User: The target is a transcriptional regulator from Cyanophyceae, with this sequence: MNNSNAYIELLKSFPPRPITVESELIATQETSDSLLDKGELTPDECDYLNLLGMLVYEYEQTLEPIPDIYGVELLNALI

The starting antibody Fv, numbered sequentially along each chain, is: VH: EVQLVESGGGLVQPGGSLRLSCAASGFTLSRYDMSWVRQAPGKGLEWVSVIYRTGSTRYADSVKGRFTISRHNSKNTLYLQMNSLRAEDTAVYYCARLHHDLDVWGQGTTVTVSS VL: DIVMTQSPSFLSASVGDRVTITCRASQGIFSPFLAWYQQKPGKAPKLLIYAASSLQSGVPSRFSGSGSGTEFTLTISSLQPEDFATYYCQQDQVFRPVTFGQGTKLEIK

Predicted starting complex, target first:
């Protein structure tokens, strides 16, 4: 198990948490993009990104398909 | 029925540009991560780019800085803008939807870059 | 980047045979992020197996996937004439570049 100071600083900079709403997904994506944009990744950064990716995966599994019906069409269907 | 249809391929000289389109039907494109994957003649599959449901984008190193993935939500269409084309970009280009991996693929559009 | 290496690259087999194709990853990958595709000449790839072992809707039960970590297999239990194609493994670990194996061409003997 690798718990170096660098990995702990990553955890402190953006603490990973279960994602429950879209705003948390967006923040997680932005953190991931910031790391990826810096270029070559250290092993600690790879581990951290993999952790964030697993959290995104779990959140995406909870989403139901959104109907293709738009608001106006939905209102018409209800009348 | 869920469908993807690519268009915009053709013959182009090195240094040229093309824009590929991928029209989606049977689902809302902006609710899925979407990818471009290419296959050079007689070769295997190579991932090119992804646009995430969030709007974030990533690119393969071989195309970074030259290709831009985008979408137009009201047209339900995915795009790949390809600039500074090279001979090694010659391939069939597929668009694909990510839902349990790449579960829906288009038929492909052919890009030929020749000097 | 995670390199995916398939073996064999080419396989000749008869209808009714049991066929196994192996995919090795250069780093351990989580099973939800491993998939298998079938591609016939002139056609787009078709998803067969996702999450290492889950059968995609509409895919015959003679196809199965297994493995974890760095070693994954696709098995066809009784080869049919329509199974002659090229097969690709793929990893799709979130926030990592997607990579495919080099492909395994399966031909009729």
């Amino acid at each position: 198990m690798n718990n170096s100071n660098a990995y702990i600083e990553l955890l402190k900079s953006f603490p990973p948490r279960p994602i429950t709403v879209e705003s948390e997904l967006i923040a997680t994506q932005e953190t991931s993009d910031s790391l990826l944009d810096k270029g070559e990744l250290t092993p600690d950064e790879c581990d951290y990104l993999n952790l964030l990716g697993m959290l995104v995966y779990e959140y995406e599994q909870t989403l139901e398909p959104i109907p293709d019906i738009y608001g106006v069409e939905l209102l018409n269907a209800l009348i | 029925e869920v469908q993807l249809v690519e268009s915009g391929g053709g013959l182009v000289q090195p240094g040229g540009s093309l824009r590929l389109s991928c029209a989606a039907s049977g689902f809302t494109l902006s609710r899925y991560d979407m990818s471009w994957v290419r296959q050079a003649p007689g070769k295997g599959l190579e991932w090119v780019s992804v646009i995430y449901r969030t709007g974030s984008t990533r690119y393969a190193d071989s195309v970074k800085g030259r290709f831009t993935i985008s979408r137009h939500n009201s047209k339900n269409t995915l795009y790949l803008q390809m600039n500074s084309l090279r001979a090694e970009d010659t391939a069939v280009y597929y668009c694909a939807r990510l839902h349990h991996d790449l579960d829906v693929w288009g038929q492909g559009t052919t890009v030929t870059v020749s000097s | 980047d995670i390199v995916m290496t398939q073996s064999p690259s080419f396989l000749s087999a008869s209808v009714g045979d049991r066929v196994t194709i192996t995919c090795r990853a250069s780093q351990g990958i989580f099973s939800p992020f491993l998939a298998w595709y079938q591609q016939k000449p002139g056609k787009a790839p078709k998803l067969l197996i996702y999450a290492a072992s889950s059968l995609q809707s509409g895919v015959p039960s003679r196809f199965s996937g297994s493995g974890s970590g760095t070693e994954f297999t696709l098995t066809i239990s009784s080869l049919q004439p329509e199974d002659f194609a090229t097969y690709y493994c793929q990893q799709d670990q979130v926030f990592r570049p997607v990579t495919f194996g080099q492909g395994t061409k399966l031909e009729i003997k």

Model: All structures and binding changes here are computed predictions, not measurements.

User: Does VH H99->K + VH L102->K + VL Q93->F weaken or strengthen the grip? Neither VH residue has a steady contact, and VL Q93 grazes target N50.

Model: The predicted grip strengthens, so all three carry forward. VH K99 forms salt bridges with target E60 and E64, VH K102 brushes E64 and P67, and VL F93 packs against L49, N50 and G53. Charge pairing and added packing may both help.

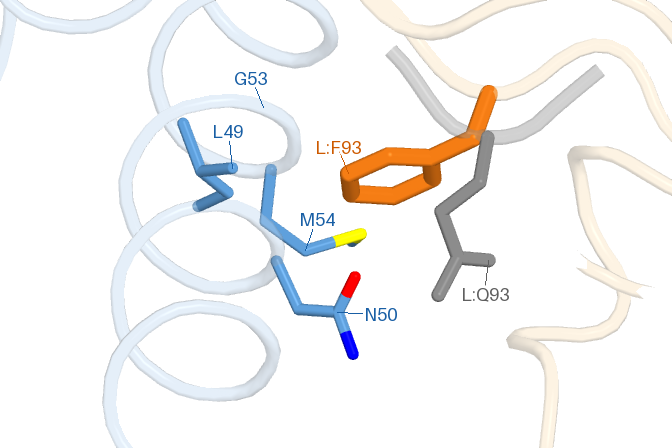
VL Q93->F, old side chain gray and new orange, with target L49, N50 and G53 in blue. Here and below, any dashes link polar atoms that lie close in one sampled model; the text follows the consensus of the predictions, so the two can differ.

User: How does VH R31->S + VH M34->I stack up against the best design so far? Neither residue steadily touches the target.

Model: It is predicted to come out ahead, and both substitutions stay. The new residues make no steady contact either, so contacts don't explain the gain.

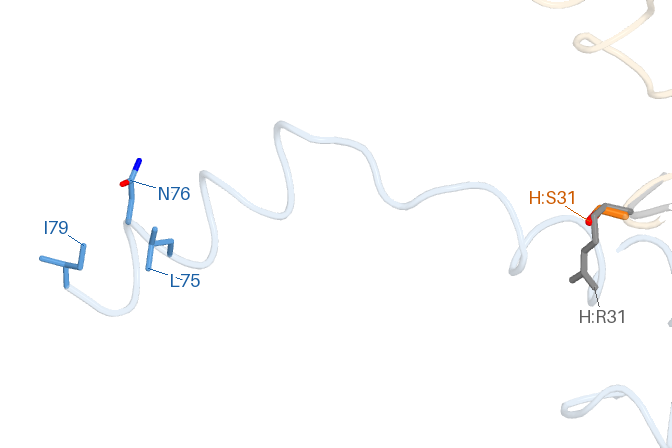
VH R31->S with target L75, N76 and I79.

User: Does VH T54->D + VL F95->A make a better or worse binder? VH T54 hydrogen-bonds to target Q29, and VL F95 lies against T28, Q29, S32 and V56.

Model: A far worse predicted binder, with no reliable pose. Alanine probably leaves the ring's space empty, while aspartate brings negative charge to an acidic surface.

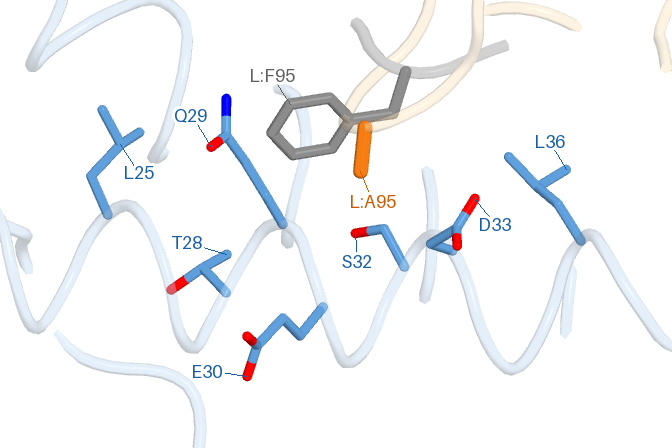
VL F95->A with target T28, Q29 and S32.

User: Would VH Y52->N + VH S56->D hurt the grip? VH Y52 rests on target Q29, and VH S56 hydrogen-bonds to target D33.

Model: Yes, predicted binding weakens greatly, and the pose becomes uncertain. Aspartate would likely repel target D33, and asparagine offers less packing surface than tyrosine.

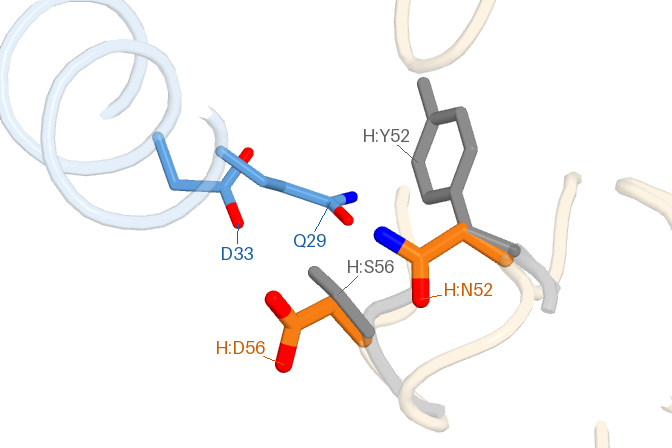
VH Y52->N + VH S56->D, laid onto the earlier pose, with target Q29 and D33.

User: How does binding shift with VH T54->A + VL F95->Y? Both original residues contact target Q29.

Model: Predicted binding shifts far downward. VL Y95 hydrogen-bonds to Q29, but VH A54 only grazes it. The binder moves, losing the VH S56 bond to target D33 and the VH K99 bridge to E60, which may outweigh the new bond.

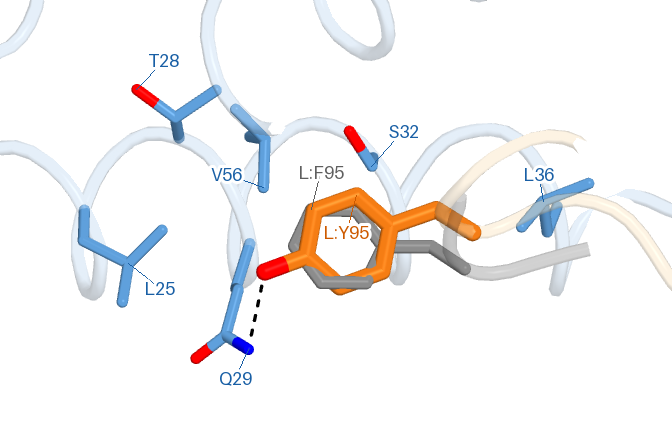
VL F95->Y with target Q29, S32 and V56.

User: Does VH K99->H + VH K102->R + VL F93->Q weaken or strengthen the grip? The lysines meet target E60 and E64 respectively, and VL F93 covers L49, N50 and G53.

Model: Neither, the predicted grip is essentially unchanged, and the design isn't adopted. VH H99 hydrogen-bonds to E64, and VH R102 forms a salt bridge with it. VL Q93 only skims N50, but VL F95 gains L49, L52 and G53, perhaps compensating.

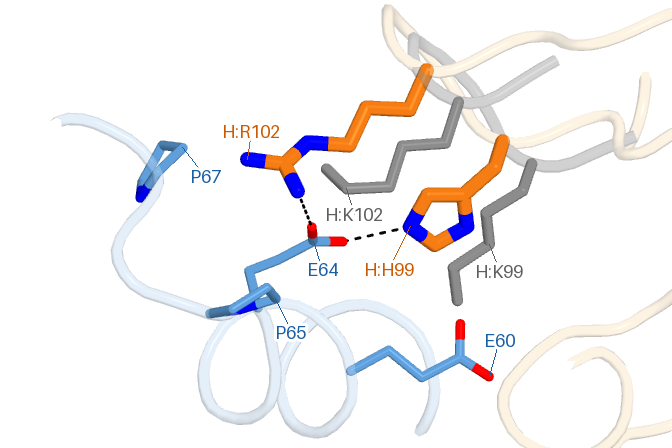
VH K99->H + VH K102->R with target E60 and E64.

User: How does VH R58->I + VL P32->A + VL F95->S compare with the best design so far? VH R58 pairs with target D33 and D37 and touches L36, VL P32 meets Y57, and VL F95 covers the patch around Q29.

Model: It falls far behind in the predictions, without a dependable pose. Isoleucine cannot form salt bridges and serine cannot match a ring's packing, so several anchors probably go together.

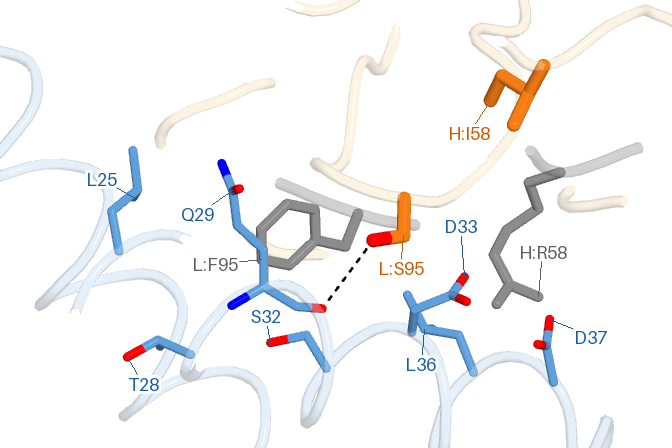
VH R58->I + VL F95->S with target Q29, D33 and D37.

User: Is the binder better or worse with VH T54->Q + VH S56->A + VH H100->M? These currently contact target Q29, D33 and Y57, respectively.

Model: It is predicted to be much worse. VH Q54 still bonds to Q29 and VH M100 still meets Y57, but the pose moves. VH A56 has no hydroxyl for target D33, a plausible cost.

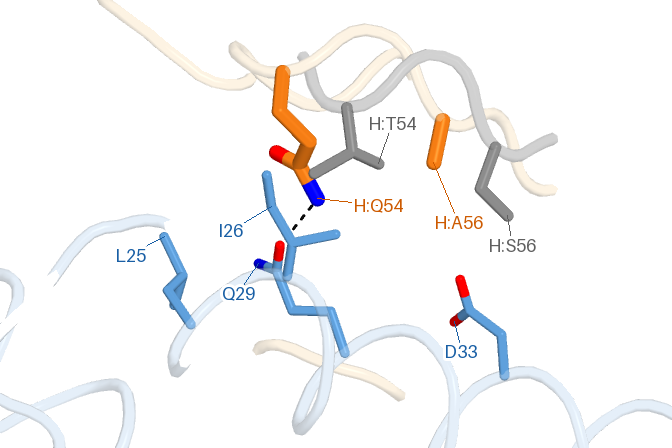
VH T54->Q + VH S56->A with target Q29 and D33.

User: Would VH K102->Q + VL F93->M + VL F95->H hurt the grip? The lysine touches target E64, and the rings cover the patches around N50 and Q29.

Model: Yes, it is expected to weaken binding. VH Q102 loses contact, VL M93 keeps only N50, and VL H95 hydrogen-bonds to target D33 while leaving V56. The binder repositions and the VH K99 bridge breaks, suggesting a poorer overall fit.

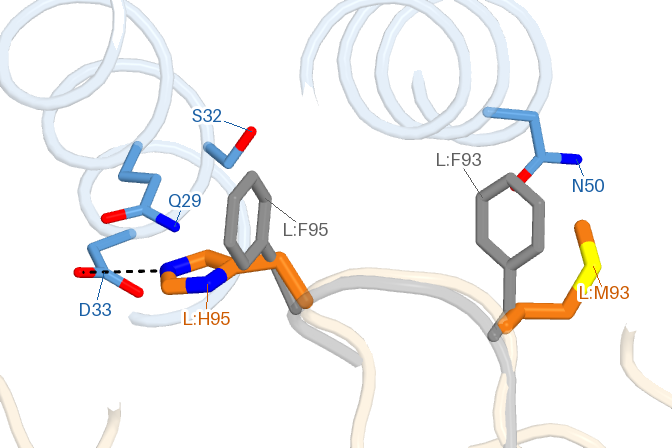
VL F93->M + VL F95->H with target Q29, D33 and N50.

User: Which way does binding shift with VH S56->A + VL F33->Y? The serine bonds to target D33, and the phenylalanine lies against Y57.

Model: Sharply downward, by prediction. VL Y33 keeps Y57 and adds a hydrogen bond to the target G53 backbone, while VH A56 again cannot bond to target D33. That loss is a recurring suspect, though neither design isolates it.

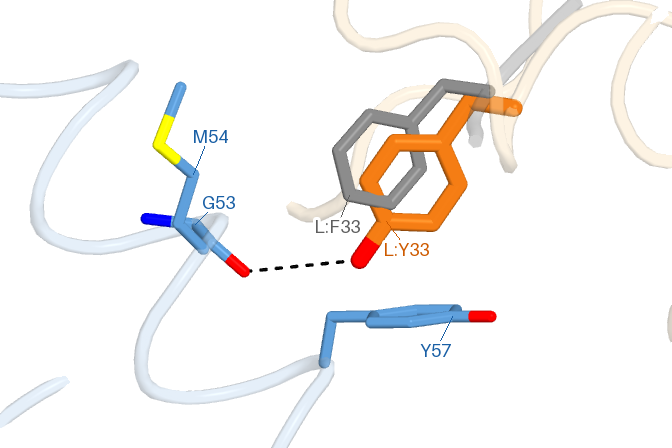
VL F33->Y with target G53, M54 and Y57.

User: Does VH R58->Y + VH D101->V + VL F33->M weaken or strengthen the grip? VH R58 bridges target D33 and D37, VH D101 has no steady partner, and VL F33 meets Y57.

Model: It greatly weakens the modelled grip, and no convincing pose emerges. Like isoleucine, tyrosine lacks the positive charge those aspartates seem to favor, though the other substitutions may contribute.

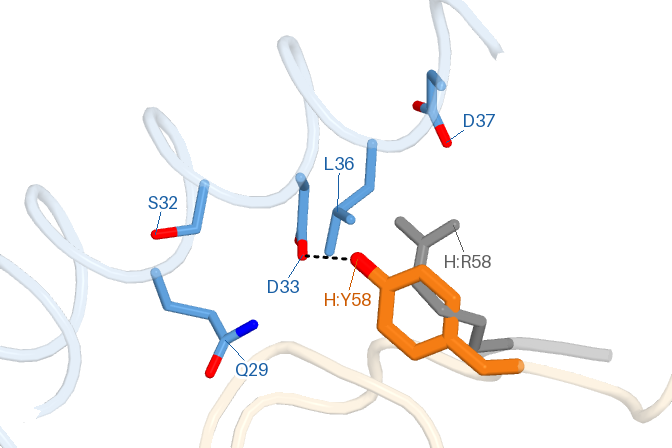
VH R58->Y with target D33, L36 and D37.

User: Where does VL F93->Q + VL R96->Y stand against the best design so far? VL F93 covers target L49, N50 and G53, and VL R96 touches L36.

Model: Roughly level in predicted binding, so it isn't kept. VL Y96 packs against L49 and hydrogen-bonds to N50. VL Q93 makes little contact and VL F95 again spreads onto L49, L52 and G53, so the ring at VL 93 looks dispensable.

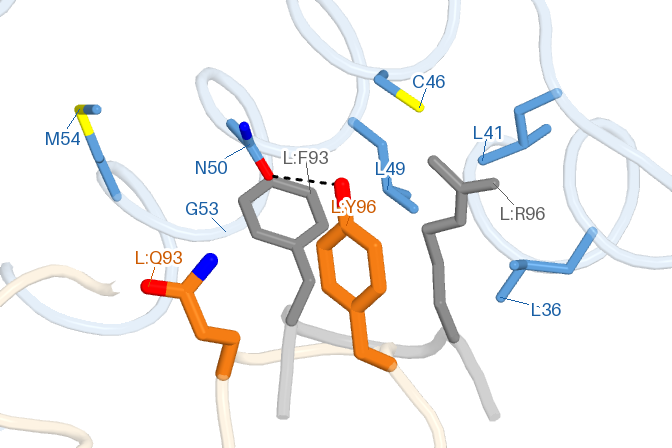
VL F93->Q + VL R96->Y with target L36, L49 and N50.

User: Does VH R53->Y + VL F93->I + VL F95->L give a better or worse binder? VH R53 pairs with target E22 and E60, while the rings sit by N50 and Q29.

Model: A much worse one, as modelled. VH Y53 rests against L25 and E60, VL I93 against N50, and VL L95 against Q29, S32 and V56. The pose moves and VH K99 also loses E60, so packing apparently fails to replace charge pairing.

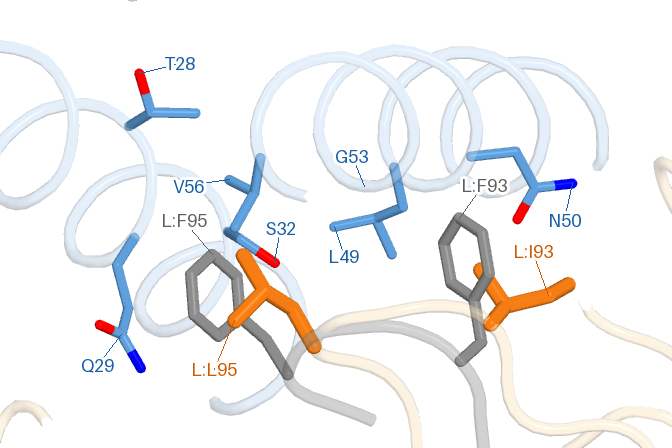
VL F93->I + VL F95->L with target Q29, N50 and V56.

User: Would VH R53->Y + VL F93->W + VL F95->L, replacing the same contacts, hurt the grip?

Model: Yes, predicted binding drops steeply, and here the pose is unresolved. Tryptophan doesn't rescue the other two substitutions, and its bulk may crowd the target helix.

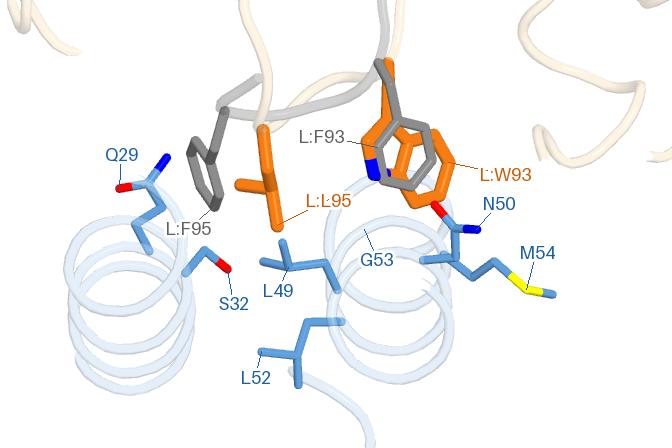
VL F93->W + VL F95->L with target Q29, N50 and G53.

User: How does binding shift, if at all, with VL F30->Y + VL R96->G? VL F30 lies on target N50 and M54, and VL R96 on L36.

Model: It is computed to fall a long way. VL Y30 keeps only M54, VL G96 scarcely reaches L36, and the binder moves. Since tyrosine is tolerated at VL 96, losing side-chain bulk may matter more than losing charge.

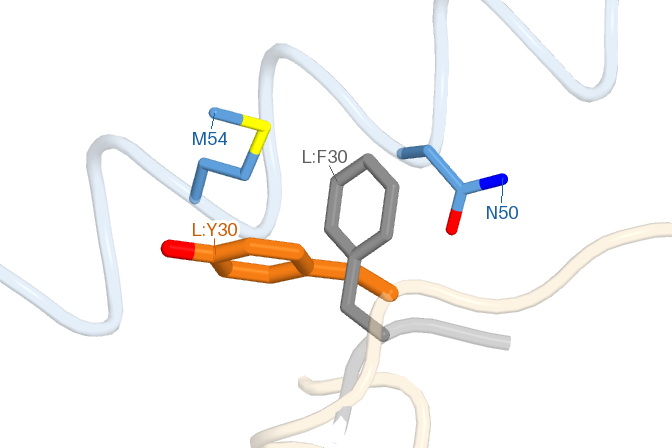
VL F30->Y with target N50 and M54.

User: Does VH R53->F + VH S56->T weaken or strengthen the grip? The arginine bridges target E22 and E60, and the serine bonds to target D33.

Model: The predicted grip is far weaker, with no trustworthy pose. Phenylalanine cannot pair with the glutamates, and threonine's extra methyl might misplace its hydroxyl.

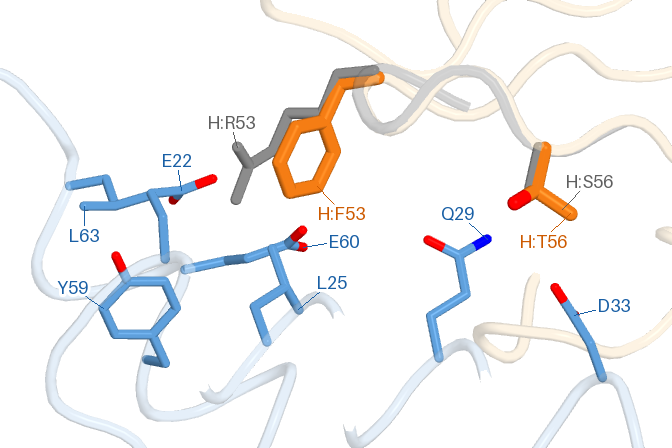
VH R53->F + VH S56->T, laid onto the earlier pose, with target E22, D33 and E60.

User: How does VH H100->G + VL F93->S stack up against the best design so far? VH H100 touches target Y57, and VL F93 covers L49, N50 and G53.

Model: It is predicted to move ahead, and both substitutions stay. VH G100 has no steady contact, and VL S93 just brushes N50 and G53. The pose adjusts, VL F95 gains L52 and G53, and VL R96 trades L36 for C46. Smaller side chains may let VL F95 settle in more fully.

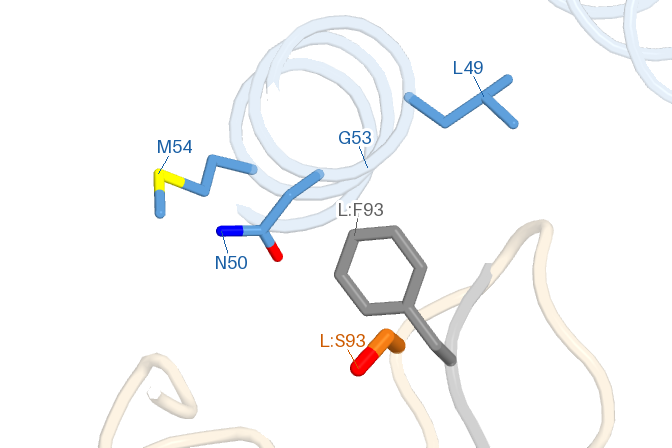
VL F93->S with target L49, N50 and G53.

User: Which design is best overall, and what does this target want?

Model: The best combines VH R31->S + VH M34->I + VH H99->K + VH H100->G + VH L102->K + VL Q93->S: VH: EVQLVESGGGLVQPGGSLRLSCAASGFTLSSYDISWVRQAPGKGLEWVSVIYRTGSTRYADSVKGRFTISRHNSKNTLYLQMNSLRAEDTAVYYCARLKGDKDVWGQGTTVTVSS VL: DIVMTQSPSFLSASVGDRVTITCRASQGIFSPFLAWYQQKPGKAPKLLIYAASSLQSGVPSRFSGSGSGTEFTLTISSLQPEDFATYYCQQDSVFRPVTFGQGTKLEIK

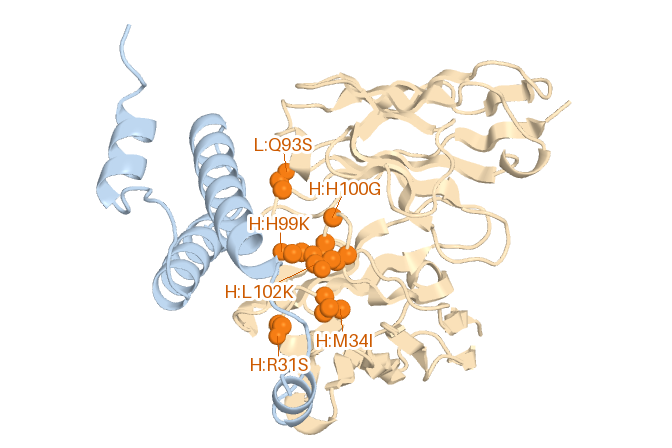
The final complex, target pale blue and binder pale orange, with side chains that differ from the start as orange spheres.

Its predicted binding is far better than the start's, with a confidently modelled interface. Substitutions always come in groups, so each position's role is an inference.

The predictions favor positive charges facing the target's acids: VH R53 at E22 and E60, VH R58 at D33 and D37, and, less critically, VH K99 at E60. They favor VH Y52 against target Q29, with the small hydroxyl-bearing VH T54 and VH S56 bonding to target Q29 and D33.

Phenylalanine is preferred at VL 95, spanning target T28, Q29, S32, L52, G53 and V56, while VL F30, P32 and F33 gather around target Y57. VL 93 and VH 100 can be small, and VL 96 accepts arginine or tyrosine.

The predictions disfavor designs that neutralize either VH arginine anchor, replace VH S56 or VL F95, put aspartate at VH 54 or 56, or strip VL 96 down to glycine.